Biochemist: The target is a hydrogenase maturation protease from Thermotogota, possibly a single domain of it, and the binder is a 75-residue minibinder.

Target: MLSNRISTFISTLMDKKVLFVGLGNPLRNDDNVGIFFLELLEELDLPSCWELIKCYRNPENYLCELLSSKSNIIVFIDSIQGTDQDISILSEEEIKDFSFSTHTFGISTIIKYLKSSKDVNFFLIGIKPEKLEVGSGLTQATRRRAIFLFREFERACKKAIG

Starting binder: DERENREKIAQFLGFNPAQRAEVLQFLRRLLAPIDRHGGGKTPAARRAVRSLEGILRVIEPIVAVDEAEEFRRNN

Where do they meet?

Structural biologist: On target helices and loops spanning Arg57 to Leu67 and Lys96 to Ser117. Phe105, Ile110 and Tyr113 offer hydrophobic surface, while Glu60, Lys96 and Lys112 supply charge. All structures and outcomes here are computed, with nothing measured in an assay.

Biochemist: Each mutant puts swaps into the binder and is compared with the running best. Take Glu4→Asp with Ile34→Tyr. Helix 1's Glu4 forms salt bridges with the target's Lys96 and Lys112, and helix 2's Ile34 rests on its Tyr113.

Structural biologist: Predicted affinity falls. Asp4 keeps the bridges, but Tyr34 finds no steady partner, so lost packing may be the cost.

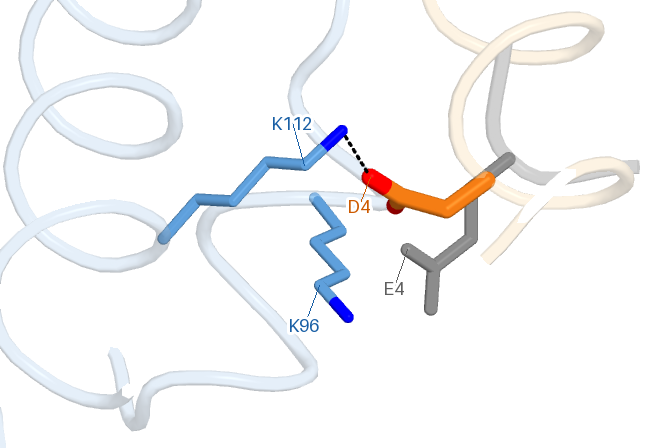
Glu4→Asp beside the target's Lys96 and Lys112, with the old side chain gray, the new one orange and target residues blue. In every panel, a dashed line is a polar contact in that particular model; the discussion ignores those that don't recur across predictions.

Biochemist: What about Lys8→Phe and Leu30→Ser? Helix 1's Lys8 lies against the target's Phe105, hydrogen-bonding to its backbone, Ser108 and Thr109. Helix 2's Leu30 contacts the target's Glu60, Leu63 and Ile110.

Structural biologist: The pair is computed to be highly unfavorable, and no reliable pose emerges. Phenylalanine cannot make those hydrogen bonds and serine gives up hydrophobic bulk; either could matter.

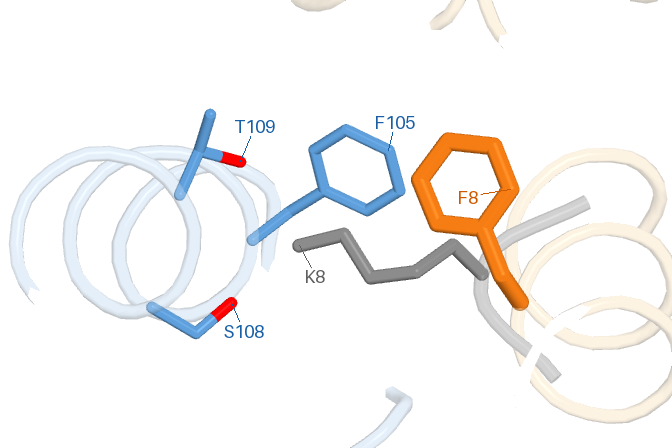
Lys8→Phe, overlaid on the earlier pose, near the target's Phe105, Ser108 and Thr109.

Biochemist: And Asp1→Ser with Ala45→Glu? Terminal Asp1 has no steady contact, and helix 3's Ala45 grazes the target's Ser116.

Structural biologist: Predicted affinity rises, making this the running best. Glu45 lies against the target's Ser116 and hydrogen-bonds to Ser117, while Ser1 brushes its Lys112. Glutamate's reach plausibly helps, though the swaps aren't separated.

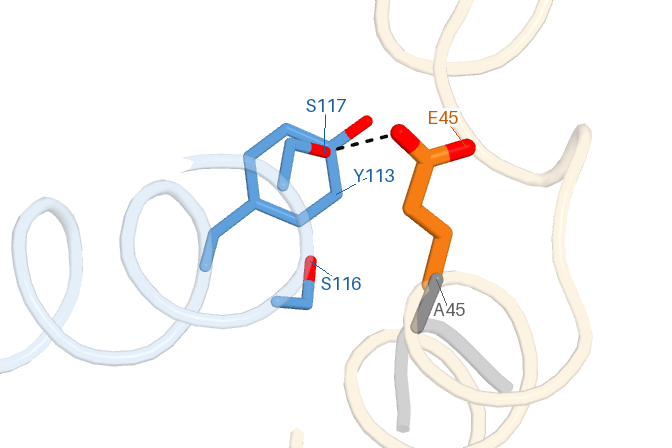
Ala45→Glu near the target's Tyr113, Ser116 and Ser117.

Biochemist: Suppose that Glu45→Asn comes with Val49→Arg, also in helix 3. Val49 only skims the target's Tyr113.

Structural biologist: This mutant underperforms in silico. Asn45 loses the hydrogen bond to the target's Ser117, perhaps being too short, and Arg49 makes no lasting contact.

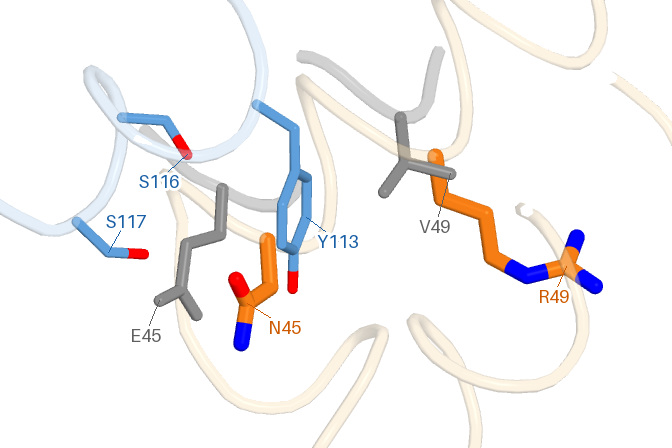
Glu45→Asn and Val49→Arg near the target's Tyr113, Ser116 and Ser117.

Biochemist: In helix 2, consider Phe26→Ser and Arg29→Lys. Phe26 covers the target's Pro59, Gly106, Thr109 and Ile110. Arg29 bridges to the target's Glu60 and hydrogen-bonds to its Arg57 backbone.

Structural biologist: They are predicted to destabilize the complex severely, leaving its arrangement uncertain. Serine probably leaves the hydrophobic patch uncovered, and lysine keeps the charge without arginine's broad hydrogen-bonding head.

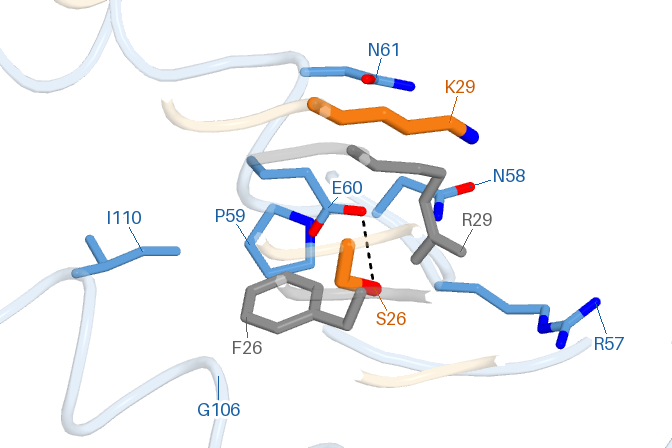
Phe26→Ser and Arg29→Lys near the target's Arg57, Pro59, Glu60 and Ile110.

Biochemist: How do Gly39→Val and Ala48→Tyr fare? Loop residue Gly39 brushes the target's Tyr113, and helix 3's Ala48 sits against it.

Structural biologist: They are expected to hurt. Both new residues contact the target's Tyr113, and Tyr48 also reaches Lys112 and hydrogen-bonds to the Thr109 backbone. Those gains don't explain the result, though binder Phe15 does lose the target's Phe100.

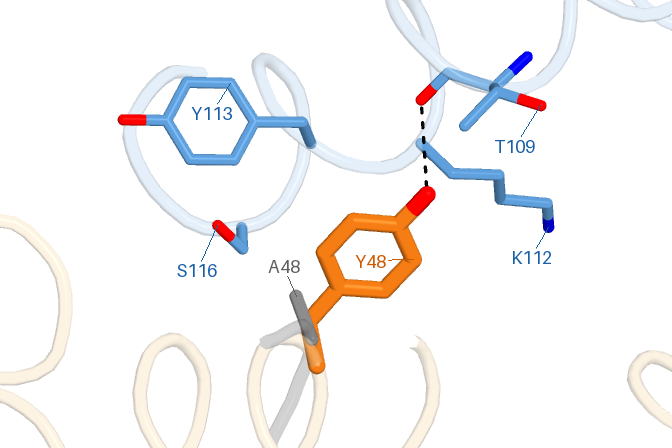
Ala48→Tyr near the target's Thr109, Lys112 and Tyr113.

Biochemist: Then Glu4→Gln and Glu45→Asp, at the glutamates that hold the target's lysines and Ser117?

Structural biologist: Predicted affinity falls sharply, without a trustworthy pose. Glutamine lacks the charge for salt bridges, and aspartate may fall short of the target's Ser117.

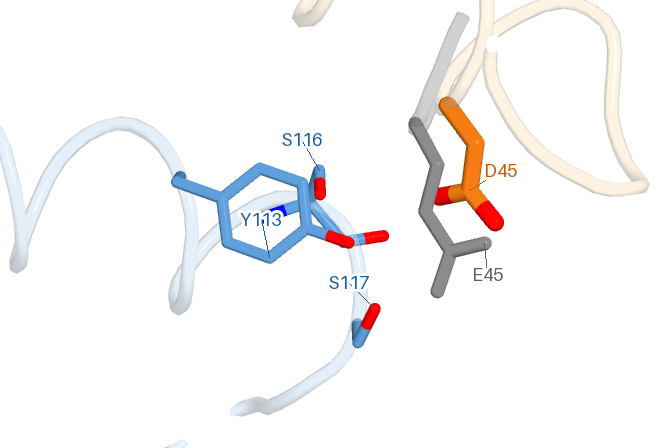
Glu45→Asp, overlaid on the earlier pose, near the target's Tyr113, Ser116 and Ser117.

Biochemist: Take Lys8→Tyr with Phe26→Ile. Lys8 now contacts the target's Phe105 and Ser108, and Phe26 covers the patch around its Pro59.

Structural biologist: The mutant underperforms badly in silico. Tyr8 lies against the target's Phe105, Thr109 and Lys112, hydrogen-bonding to Thr109, but Ile26 retains only Thr109. Binder Glu4 also loses its bridge to the target's Lys96. The uncovered patch may outweigh what tyrosine adds.

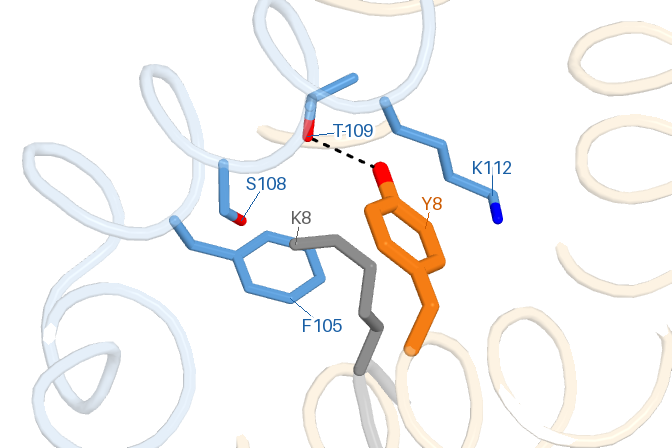
Lys8→Tyr near the target's Phe105, Ser108, Thr109 and Lys112.

Biochemist: What of Glu22→Asp and Ala44→Leu? Helix 2's Glu22 hydrogen-bonds to the target's Thr102, and helix 3's Ala44 rests on its Ser116.

Structural biologist: They are expected to hurt greatly, and the binder cannot be placed with confidence. Aspartate may not reach the threonine, or leucine may crowd the serine.

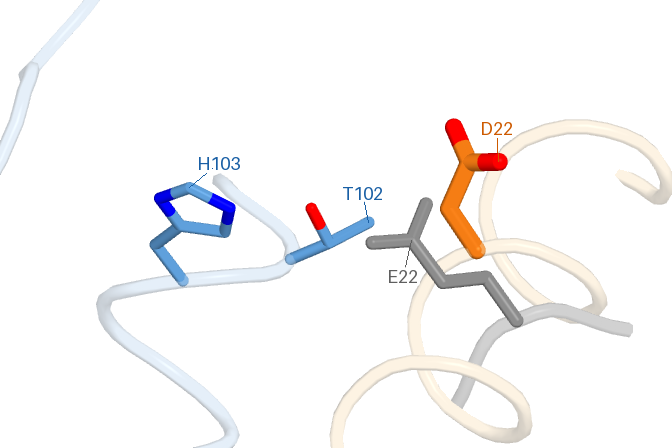
Glu22→Asp near the target's Thr102 and His103.

Biochemist: And Gln11→Leu with Arg29→Trp? Helix 1's Gln11 hydrogen-bonds to the target's Lys96 backbone and touches Ser99 and Phe105, while Arg29 holds the target's Glu60 and Arg57.

Structural biologist: That is computed to be strongly unfavorable, with no dependable pose. Leucine cannot supply the hydrogen bond, nor tryptophan the salt bridge, so both are suspects.

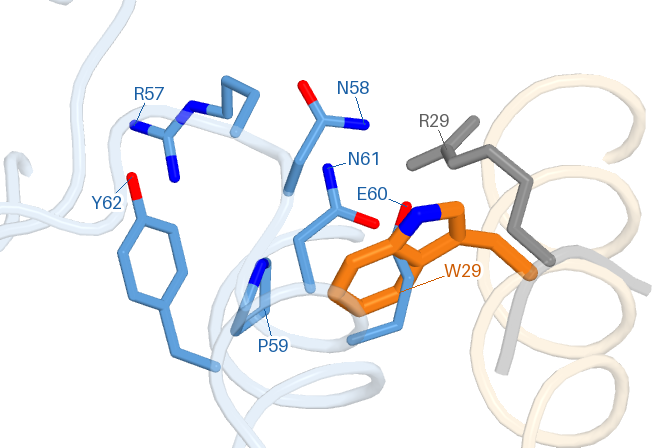
Arg29→Trp, overlaid on the earlier pose, near the target's Arg57, Asn58 and Glu60.

Biochemist: How about Phe26→Leu, on the hydrophobic patch, plus Leu52→Val? Helix 3's Leu52 grazes the target's Thr109 and Lys112.

Structural biologist: Predicted affinity falls steeply, and the pose is unresolved. With serine, isoleucine and leucine all faring poorly at 26, I infer that the broad ring matters, though each comes with another swap.

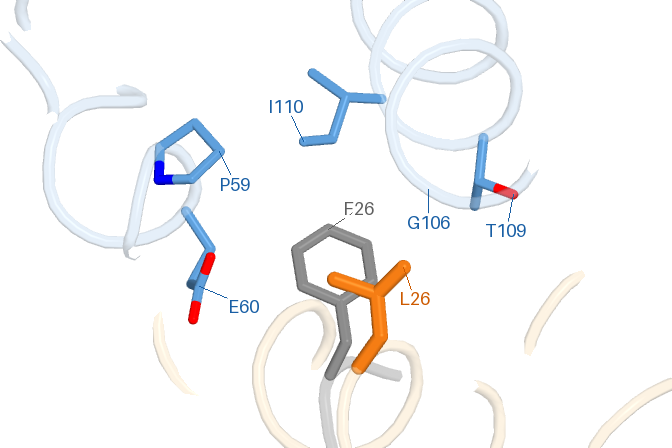
Phe26→Leu near the target's Pro59, Gly106, Thr109 and Ile110.

Biochemist: Now Gln11→Leu comes with Glu45→Trp. The old residues hydrogen-bond to the target's Lys96 backbone and Ser117, respectively.

Structural biologist: These are predicted to destabilize the complex greatly. Both bonds vanish, the replacements make only glancing contact, and binder Glu4 loses the target's Lys112. New backbone hydrogen bonds from helix 3 to the target's Tyr113 apparently don't compensate.

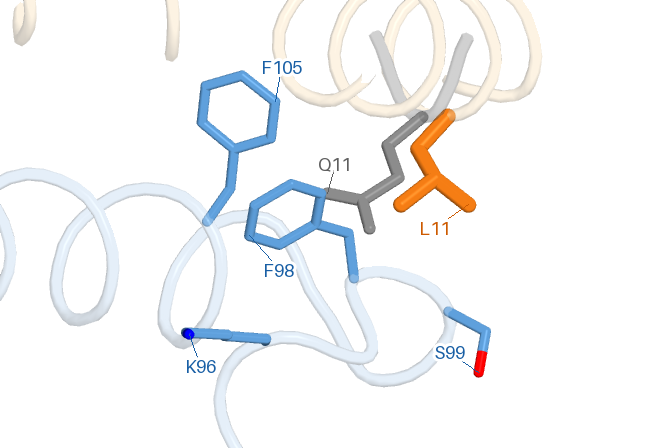
Gln11→Leu near the target's Lys96, Ser99 and Phe105.

Biochemist: What happens with Glu4→Lys and Phe15→Gln? Glu4 pairs with the target's lysines, and loop residue Phe15 nestles against its Phe100, Ser101, Thr102 and Phe105.

Structural biologist: The mutant does far worse in silico and yields no convincing pose. Lys4 would face like charges, and Gln15 probably sacrifices aromatic packing.

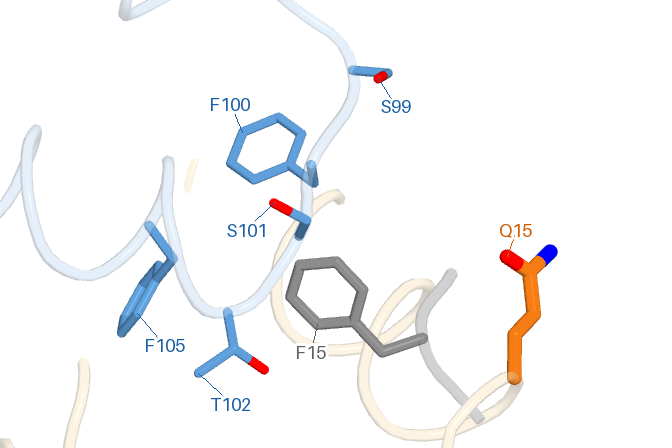
Phe15→Gln near the target's Phe100, Ser101, Thr102 and Phe105.

Biochemist: And Leu27→Arg with Pro33→Tyr, both in helix 2? Leu27 skims the target's Thr109, and Pro33 contacts its Glu60 and Leu63.

Structural biologist: They are expected to hurt substantially, and the docking is uncertain. Arginine may bring charge into a hydrophobic region, or tyrosine may need more room than there is.

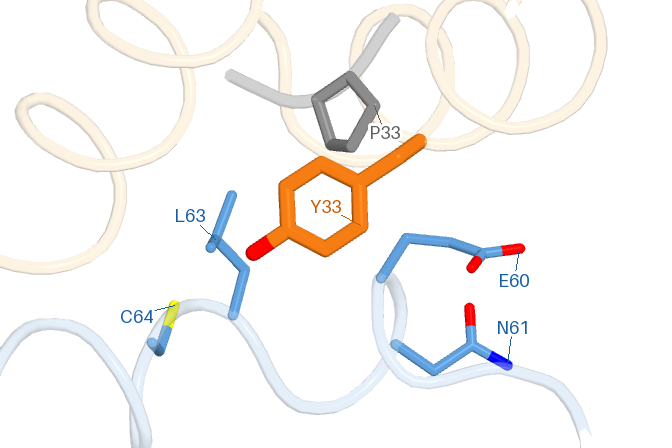
Pro33→Tyr near the target's Glu60, Leu63 and Cys64.

Biochemist: Consider Leu30→Ala and Gly40→Ala. Leu30 rests on the target's Glu60 and Leu63, and loop residue Gly40 brushes its Tyr113.

Structural biologist: Predicted affinity falls a long way, with no settled pose. Like serine, alanine at 30 may leave a gap, although the loop could also need glycine's flexibility.

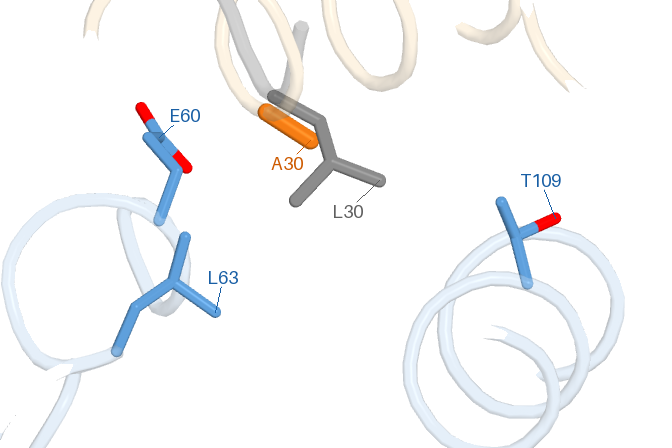
Leu30→Ala, overlaid on the earlier pose, near the target's Glu60, Leu63 and Thr109.

Biochemist: In helix 3, what about Ala44→Pro and Arg50→Glu? Ala44 touches the target's Ser116, and Arg50 has no steady partner.

Structural biologist: They are predicted to stabilize the complex, giving a new running best. Pro44 keeps that contact, and Glu50 makes none. Binder Leu27 and Leu30 gain the target's Thr109 and Val49 its Tyr113, while Leu30 leaves its Glu60. Proline may steady the helix's start, but either swap could be responsible.

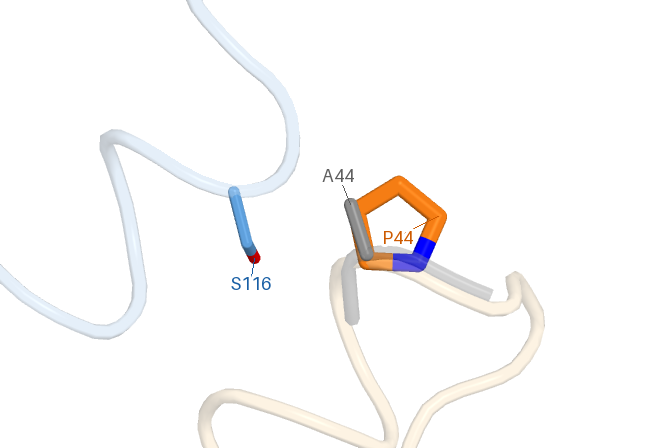
Ala44→Pro beside the target's Ser116.

Biochemist: Then Lys8→Leu with Pro33→Ala? Lys8 contacts the target's Phe105 and hydrogen-bonds to Ser108, while Pro33 rests on the target's Glu60.

Structural biologist: Predicted affinity rises greatly, and this becomes the running best. Leu8 keeps the target's Phe105 without the hydrogen bond, and Ala33 keeps its Glu60. Binder Asn5 gains a hydrogen bond to the target's Lys112, though Glu7 nears the like-charged Asp97. Leucine may fit where rings are awkward, and alanine may regularize helix 2; the credit can't be divided.

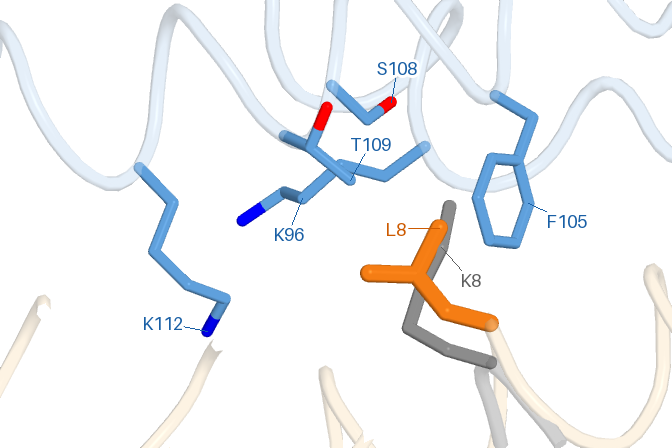
Lys8→Leu near the target's Phe105, Ser108 and Lys112.

Biochemist: How about Glu7→Leu and Glu45→Met? Helix 1's Glu7 sits near the target's Asp97. Glu45 lies against the target's Tyr113 and Ser116 and hydrogen-bonds to Ser117.

Structural biologist: Predicted affinity is about unchanged, so neither is kept. Leu7 removes the like-charge pairing, while Met45 keeps the packing without the hydrogen bond. The effects may cancel, or a long, flexible side chain may suffice at 45.

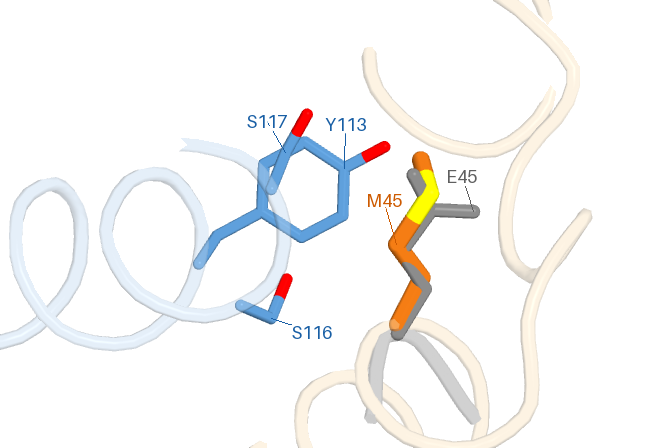
Glu45→Met near the target's Tyr113, Ser116 and Ser117.

Biochemist: And Ser1→Asp with Ala48→Leu? Ser1 grazes the target's Lys112, and Ala48 sits on its Tyr113.

Structural biologist: The pair is computed to be unfavorable. Asp1 loses contact, while Leu48 spreads over the target's Lys112, Tyr113 and Ser116. Binder Phe26 trades the target's Pro59 for Thr109, so bulk at 48 may shift the binder, which would also fit the tyrosine mutant.

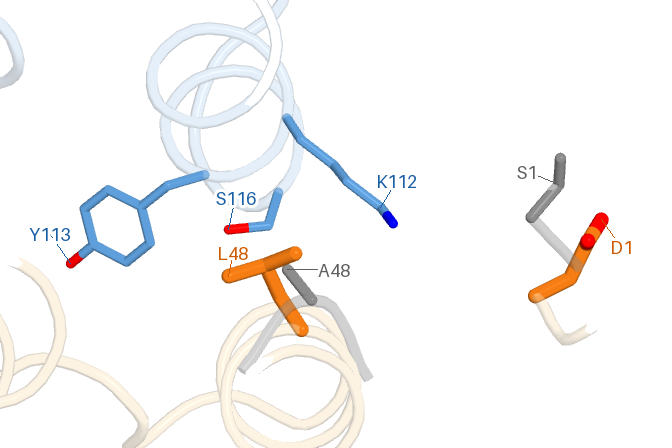
Ala48→Leu and Ser1→Asp near the target's Lys112, Tyr113 and Ser116.

Biochemist: Which design is best overall?

Structural biologist: The one carrying Asp1→Ser, Lys8→Leu, Pro33→Ala, Ala44→Pro, Ala45→Glu and Arg50→Glu. It far outperforms the start in silico, with a confidently predicted interface.

Final binder: SERENRELIAQFLGFNPAQRAEVLQFLRRLLAAIDRHGGGKTPPERRAVESLEGILRVIEPIVAVDEAEEFRRNN

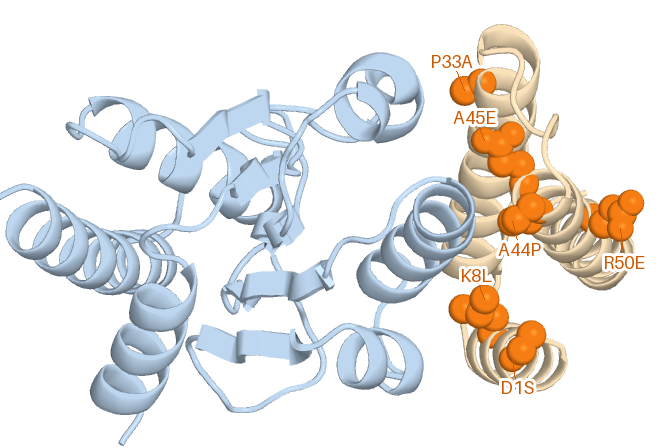
The final complex, with the target pale blue, the binder pale orange and side chains that differ from the start as orange spheres.

Biochemist: What does this target want from a binder?

Structural biologist: With the caution that swaps always come in pairs, the predictions favor a hydrophobic center: binder Leu8 and Phe15 on the target's Phe105, Phe26 on its Pro59 and Gly106, Leu30 on its Thr109 and Ile110, and Ile34 on its Leu63 and Tyr113.

Around that, they favor an acid at 4 for the target's Lys96 and Lys112, glutamine at 11 for its Lys96 backbone, glutamate at 22 for its Thr102 and arginine at 29 for its Glu60. Position 45 seems to suit a long, flexible side chain, and 33, 44 and 48 compact ones. They argue against shrinking 26 or 30, removing those polar partners, or putting bulky rings at 8, 33, 45 or 48, even where a ring adds contacts.